# Single changes in a nanobody modelled against a DUF4440 domain-containing protein

Target, a DUF4440 domain-containing protein from Hyphomicrobiales: MILPRKFLASAGSRPIARRPHLAVMTAALFFAATFWPAGPARAAANDAEARAIFDKFIAAQNAHSANDVKAMLWNSPSTLLFARGIETRGRDAVADRFKAYYEGTWHLEPDMSKFHVAVISNEVMQVLVPIVFTRGLPGKPPQQNTFLISQTYVQDADGWHVASILPVANTELK

Starting binder, a 114-residue nanobody: DVQLQESGGGLVQAGGSLRLSCAASGSFSDFLIIGWWRQAPGKEREFVARILDMVAIKLADSVKGRFTISIDSAENTLALQMNRLKPEDTAVYYCFAKDGSEYWGQGTQVTVSS

This is the structural model for those sequences.
Amino acid sequence: MILPRKFLASAGSRPIARRPHLAVMTAALFFAATFWPAGPARAAANDAEARAIFDKFIAAQNAHSANDVKAMLWNSPSTLLFARGIETRGRDAVADRFKAYYEGTWHLEPDMSKFHVAVISNEVMQVLVPIVFTRGLPGKPPQQNTFLISQTYVQDADGWHVASILPVANTELK
Amino acid sequence: DVQLQESGGGLVQAGGSLRLSCAASGSFSDFLIIGWWRQAPGKEREFVARILDMVAIKLADSVKGRFTISIDSAENTLALQMNRLKPEDTAVYYCFAKDGSEYWGQGTQVTVSS
Repeated sequence: MILPRKFLASAGSRPIARRPHLAVMTAALFFAATFWPAGPARAAANDAEARAIFDKFIAAQNAHSANDVKAMLWNSPSTLLFARGIETRGRDAVADRFKAYYEGTWHLEPDMSKFHVAVISNEVMQVLVPIVFTRGLPGKPPQQNTFLISQTYVQDADGWHVASILPVANTELK
Repeated sequence: DVQLQESGGGLVQAGGSLRLSCAASGSFSDFLIIGWWRQAPGKEREFVARILDMVAIKLADSVKGRFTISIDSAENTLALQMNRLKPEDTAVYYCFAKDGSEYWGQGTQVTVSS
């Protein structure tokens, strides 16, 4: 409103001069959009989170749990496993490739003393770590190789996911 | 460049056996995919068997139970044991390796007579 409609003066004259104290009400019933400040103090929390994601992924790999690995993968056609010039794209295809590995000997031992995190943004992190792979055919003696592994993590509405896995062939940390 | 050289092809009666071997100039453990493809006259090259990342074996449905793929890491030799051969197995058999590039052998002829 709120214009009061016209007042008719009544015949009674009562000159009451009382000034009502008008409270100014701030009617901001909904907040302005809250912006989370992007502070440099979040880098340590992001590093700890990247280590937790990586440890969980390695545990799922070593448990040979294709379902747990798939649940950690980014649900996108851009999800990538790219090793030695061979692309596997999409969450389902990447999970199926790891499931095939579980038919043989497949065990990963990362050197966490050389684990590196690059925080690219609040929604993207990259890790770099040497991993000893124990690999072998069913019933055959396994072989061990060390690969330098790069992984990229992306955050979406459902949390952090593994978006890419890039083993570097023939690279050993000496 | 990686060089692949097949051996062990030849003529065999139906129901017989043959063993193909492939030698490589580089270590087979350095490739993501190693295996065998074949090409029959007038047909496209088709998958026979492969090893993925020294861990996982896959065979074409047409050869399961008859063919065995194996690797001898000490001698760096990829093998295909072919049992209960049929005339339909007649083809040129190619050794294959892949790691950033594709490498093919020159092929070895397998002929299965009726």

The site spanned target residues A83–I86, helical R97, A100 and Y101, G104–W106, and R135–P138 with nearby Q143. The binder's CDR1 and CDR3 lay against target R84 and I86, while CDR2 engaged Y101, R135 and L137. Numbering is sequential along each chain and follows no antibody scheme.

All structures and binding effects were computed, and none was measured. Each variant carried one binder change and was compared with the parent sequence, the best design up to that point.

## 1. S29W

S29W, in CDR1, was predicted to stabilize the complex and was carried forward. Serine had only grazed the target, whereas tryptophan packed against target R135 and Q143, probably because its broad ring could cover their long side chains. Binder D99 gained a backbone hydrogen bond with target G85, and binder D30 lost one to R84.

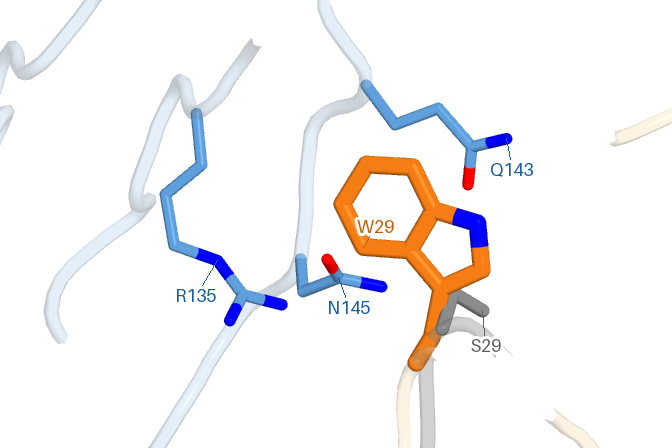
S29W beside target R135, Q143 and N145, with the old side chain gray, the new one orange and target residues blue. Throughout, dashed lines are the polar contacts of just the one model drawn; the description keeps to bonds found in a majority of the models.

## 2. D99N

The CDR3 change D99N was predicted to be advantageous and joined the parent sequence. Aspartate's backbone hydrogen bond with target G85 gave way to faint contacts with R84, G85 and I86, while binder L52 gained packing against target R97. Removing the charge may have helped the loop settle, but the contacts did not clearly explain the gain.

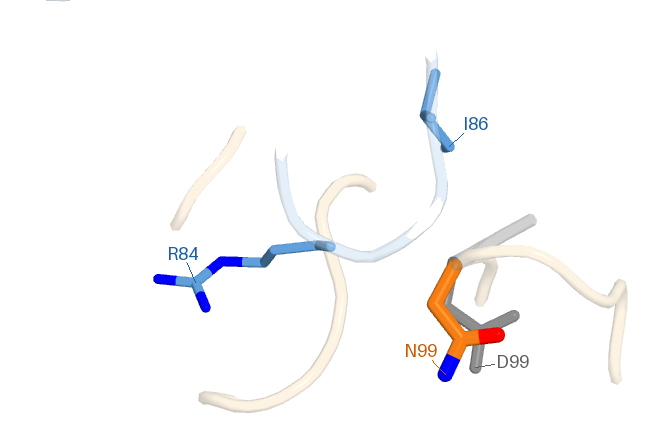
D99N with target R84 and I86.

## 3. K98I

K98I, also in CDR3, was predicted to be tolerated, and the parent sequence was kept. Lysine had packed against target I86; isoleucine did too and also reached target L3 and L8. Binder S73 gained a hydrogen bond to target Q143. The extra contacts brought no net benefit, and lysine's hydrocarbon stem apparently served I86 well enough.

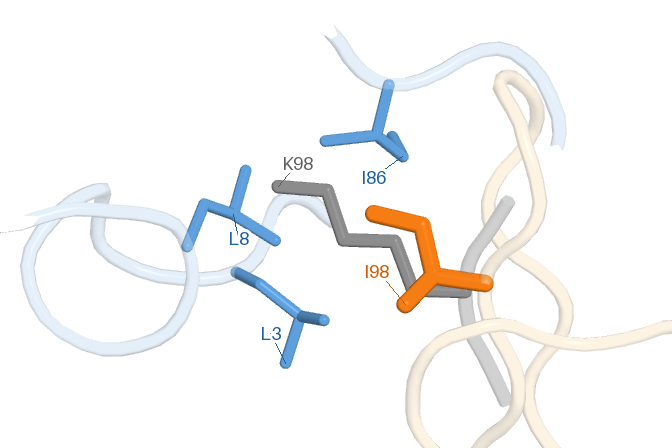
K98I near target L3, L8 and I86.

## 4. V55Y

In CDR2, V55Y was predicted to destabilize the complex severely and was discarded. Valine had nestled against target Y101, G104 and R135, but the tyrosine variant could not be placed reliably. The space probably suited a compact side chain better than an aromatic ring.

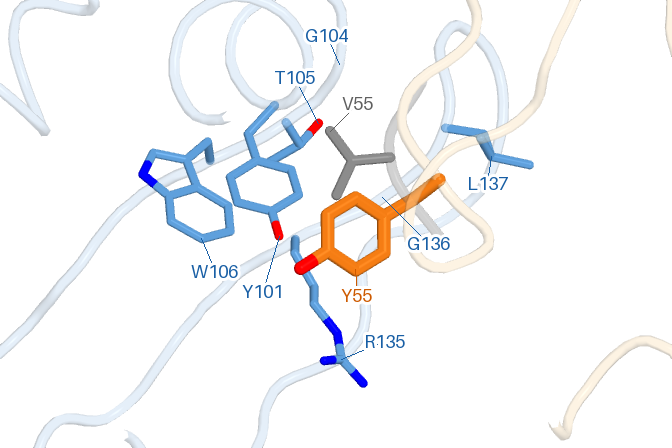
V55Y among target Y101, G104, W106 and R135.

## 5. N99R

N99R was predicted to be damaging, so asparagine stayed. Its light contacts with target R84, G85 and I86 shrank to R84 alone, and binder L52 lost its packing against target R97. A long cation may have been unwelcome beside R84. Of the three residues tried here, the neutral one fared best.

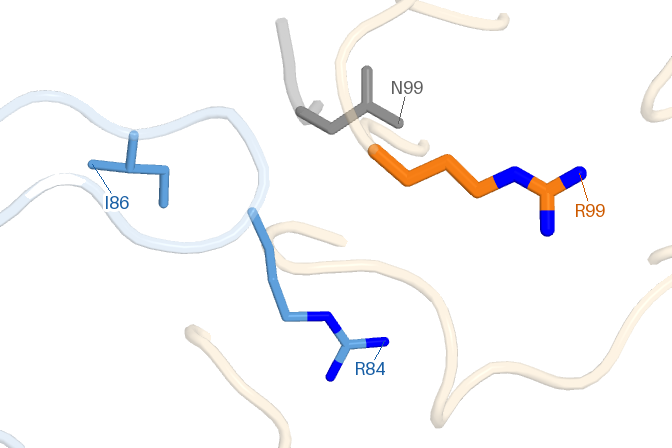
N99R with target R84 and I86.

## 6. L52F

A large destabilization was predicted for L52F in CDR2, which was dropped. Leucine had rested against R97 and Y101 on the target helix, whereas phenylalanine yielded no dependable binding arrangement. Both are hydrophobic, suggesting that the larger, rigid ring fitted poorly.

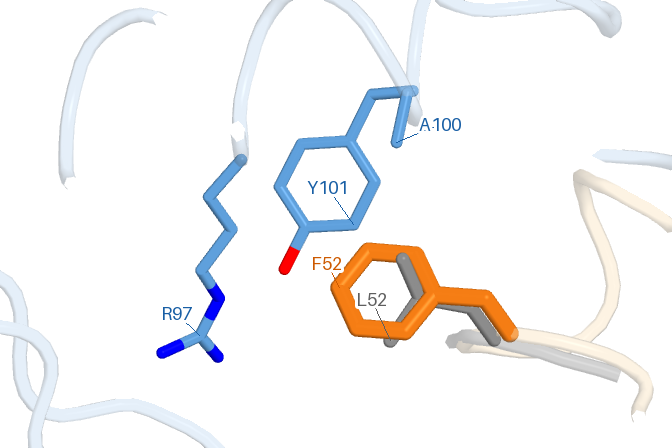
L52F beside target R97, A100 and Y101.

## 7. D53F

D53F, in CDR2, was predicted to be highly damaging and was not kept. Aspartate had formed salt bridges with target R84 and R135, and had both hydrogen-bonded to and packed against Y101. Phenylalanine could replace none of those polar interactions, a likely reason that no convincing complex emerged.

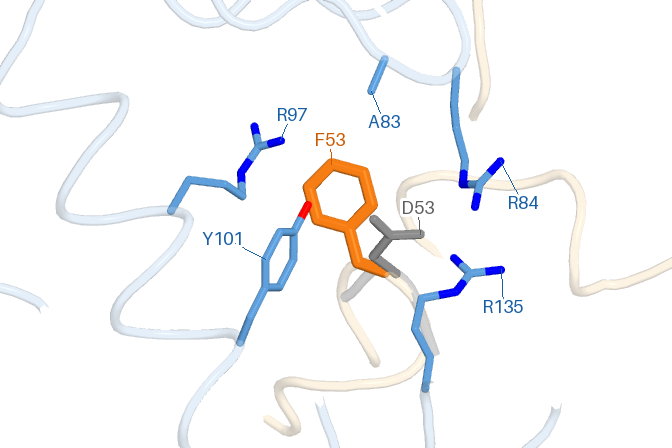
D53F laid onto the parent pose, with target R84, R97, Y101 and R135.

## 8. V55H

V55H was predicted to destabilize the complex strongly, and valine was retained. Its packing against target Y101, G104 and R135 gave way to an uncertain placement of the binder. Histidine is smaller than tyrosine, yet it too probably brought more bulk and polarity than this spot could accept.

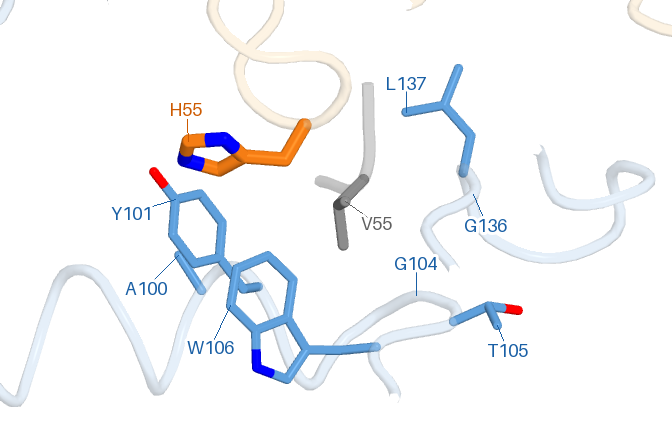
V55H among target Y101, G104, W106 and L137.

## 9. F31Q

The CDR1 change F31Q was predicted to be very damaging and was set aside. Both residues merely brushed target R84. Binder D53 gained a backbone hydrogen bond to target R135, while binder L52 lost its packing against R97. These shifts did not explain so large a loss; phenylalanine may have supported the shape of its own loop.

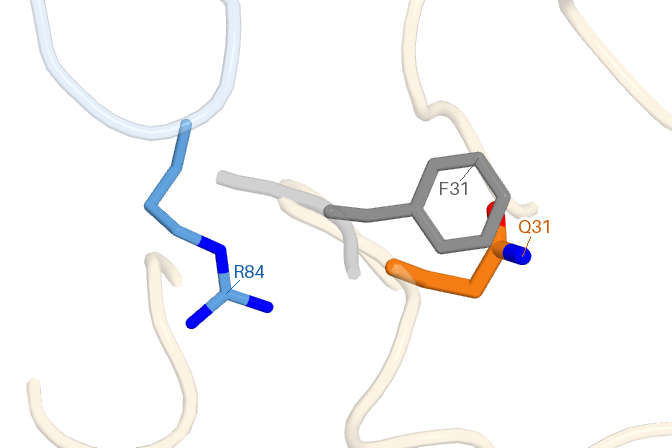
F31Q near target R84.

## 10. D53L

For D53L, severe destabilization was predicted, and aspartate remained. No credible arrangement replaced its salt bridges with target R84 and R135 and its hydrogen bond to Y101. Leucine branches like aspartate but is larger and nonpolar, so similar shape apparently could not substitute for the carboxylate.

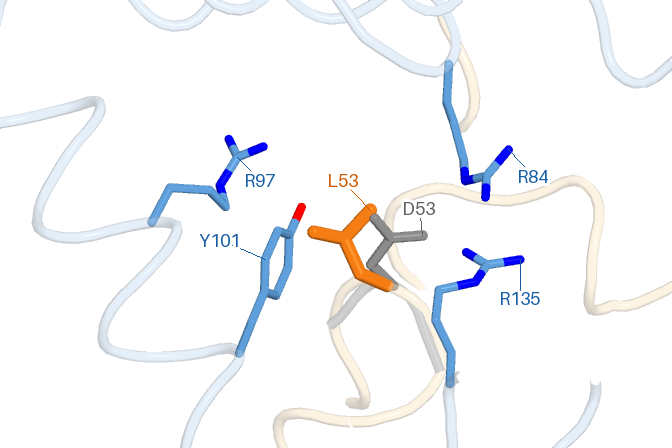
D53L laid onto the parent pose, with target R84, R97, Y101 and R135.

## 11. L32G

L32G, in CDR1, was predicted to be advantageous and entered the parent sequence. Leucine had packed against target R84, I86 and R97; glycine instead formed a backbone-to-backbone hydrogen bond with R84. Binder I33 gained packing against target I86, and binder D53 traded its salt bridge with R135 for one with R97, adding a backbone hydrogen bond to R135.

Binder L52 lost its packing against target R97, and binder G100 lost its backbone bond with R84. Removing the side chain probably let CDR1 approach more closely and the neighbouring contacts rearrange.

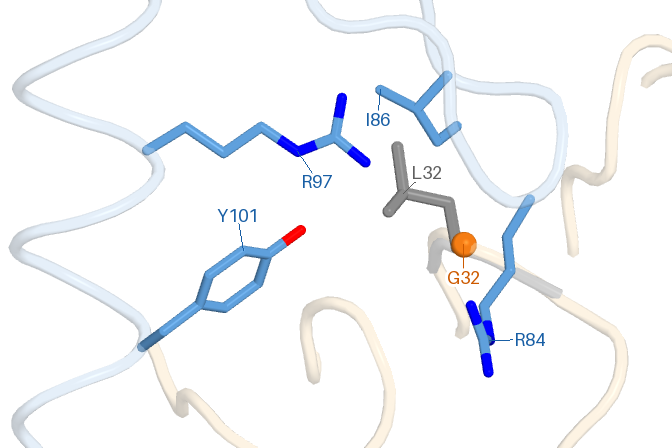
L32G with target R84, I86, R97 and Y101.

## 12. I51P

I51P, in CDR2, was predicted to be severely damaging and was rejected. Isoleucine had packed against target L137, but with proline the binder had no well-defined position. Proline restricts the backbone and lacks an amide hydrogen, so it may have distorted CDR2 as well as disturbing this hydrophobic contact.

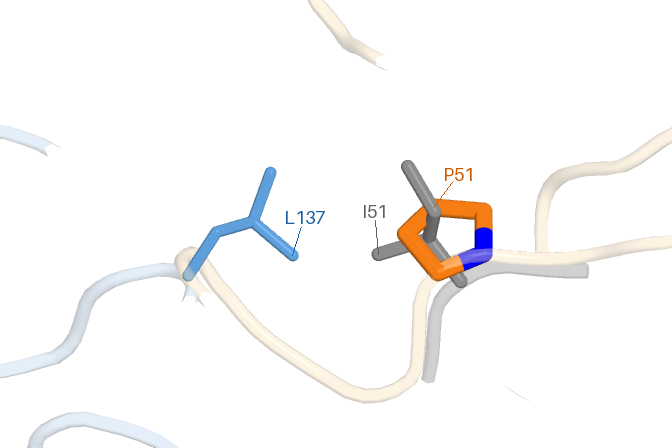
I51P laid onto the parent pose, beside target L137.

## 13. G100S

G100S in CDR3 was predicted to be tolerated but offered no gain, so glycine stayed. Its backbone hydrogen bond with target G85 became only a glancing contact with serine. That bond therefore seemed dispensable.

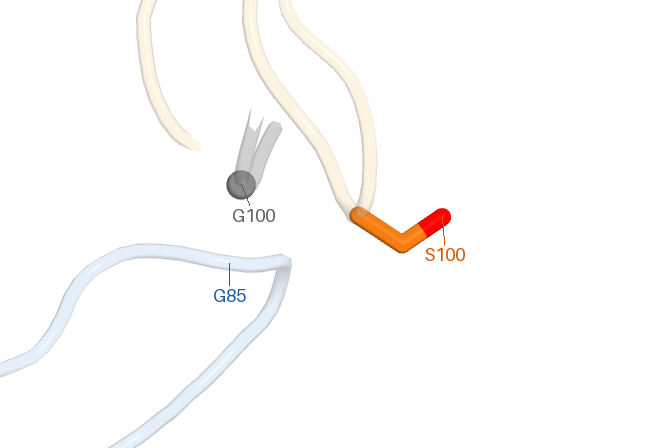
G100S next to target G85.

## 14. G32S

G32S was predicted to destabilize the complex and was not adopted. In place of glycine's backbone-to-backbone bond, serine hydrogen-bonded to the backbone of target R84 and packed against R84 and I86. Binder W29 also gained a backbone hydrogen bond to R84. Despite these added contacts, serine, like leucine, fell below glycine, suggesting a need for close approach or backbone flexibility.

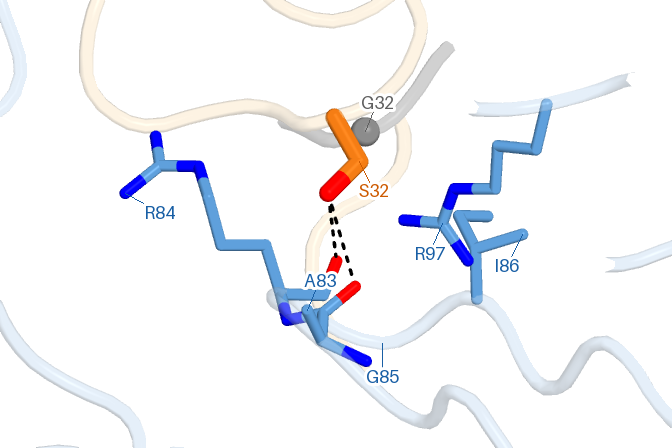
G32S beside target R84, G85, I86 and R97.

## 15. D53P

Heavy damage was predicted for D53P, leaving the parent sequence unchanged. Aspartate had formed a salt bridge with target R97, hydrogen-bonded to Y101 and R135, and packed against R84 and Y101. The proline variant could not be positioned with confidence. As with phenylalanine and leucine, the missing carboxylate was a likely cause, perhaps compounded here by backbone strain.

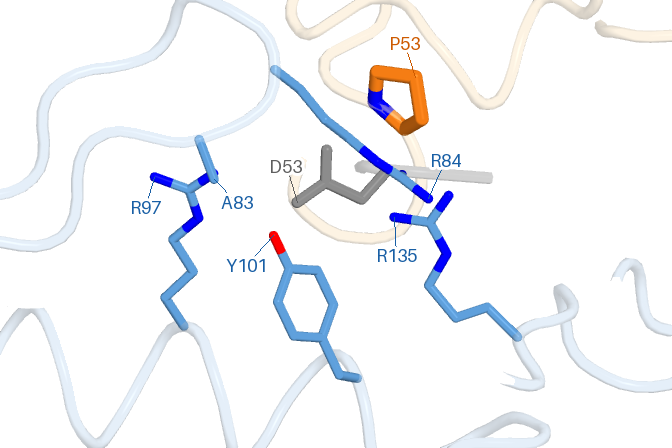
D53P laid onto the parent pose, with target R84, R97, Y101 and R135.

## 16. M54L

M54L, in CDR2, was predicted to destabilize the complex greatly and was not retained. Methionine had made a backbone-to-backbone hydrogen bond with target L137, whereas leucine only skimmed R84, G136 and L137. Binder D53 also lost its backbone bond to target R135, although binder W29 gained one to R84. The branched side chain may have displaced the CDR2 backbone.

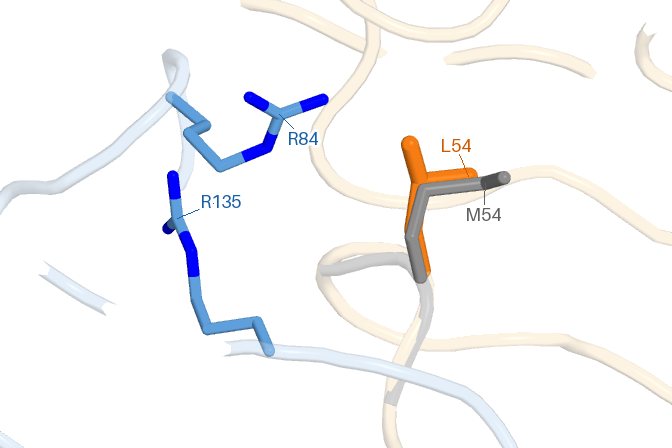
M54L near target R84 and R135.

## The resulting design

The best design carried S29W/L32G/D99N. It was predicted to form a far more favorable complex than the starting binder, with a confidently modelled interface.

Final binder sequence: DVQLQESGGGLVQAGGSLRLSCAASGSFWDFGIIGWWRQAPGKEREFVARILDMVAIKLADSVKGRFTISIDSAENTLALQMNRLKPEDTAVYYCFAKNGSEYWGQGTQVTVSS

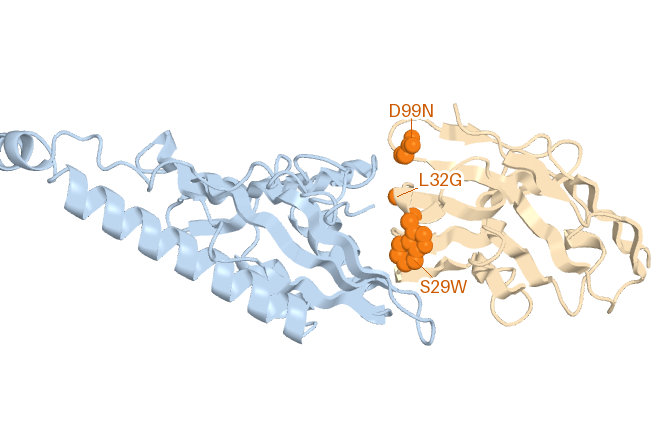
The final complex, with the target pale blue, the binder pale orange and side chains that differ from the start as orange spheres.

## What the target wants from a binder

The predictions favored an intact CDR2 as the core of the interface. Binder D53 supplied a carboxylate among the target's arginines and Y101, while aliphatic I51, L52 and V55 packed against target L137, Y101 and G104. Unbranched M54 allowed backbone pairing with target L137. In the models, the changes to avoid were rings at binder positions 52 and 55, nonpolar residues at 53, proline at 51 and leucine at 54.

In CDR1, the predictions favored tryptophan at 29 against target R135 and Q143, glycine at 32 beside the R84 backbone, and retention of F31 despite its slight contact. CDR3 was more forgiving, accepting lysine or isoleucine at 98 against target I86 and glycine or serine at 100. At binder position 99, neutral asparagine was preferred to either charged residue tried.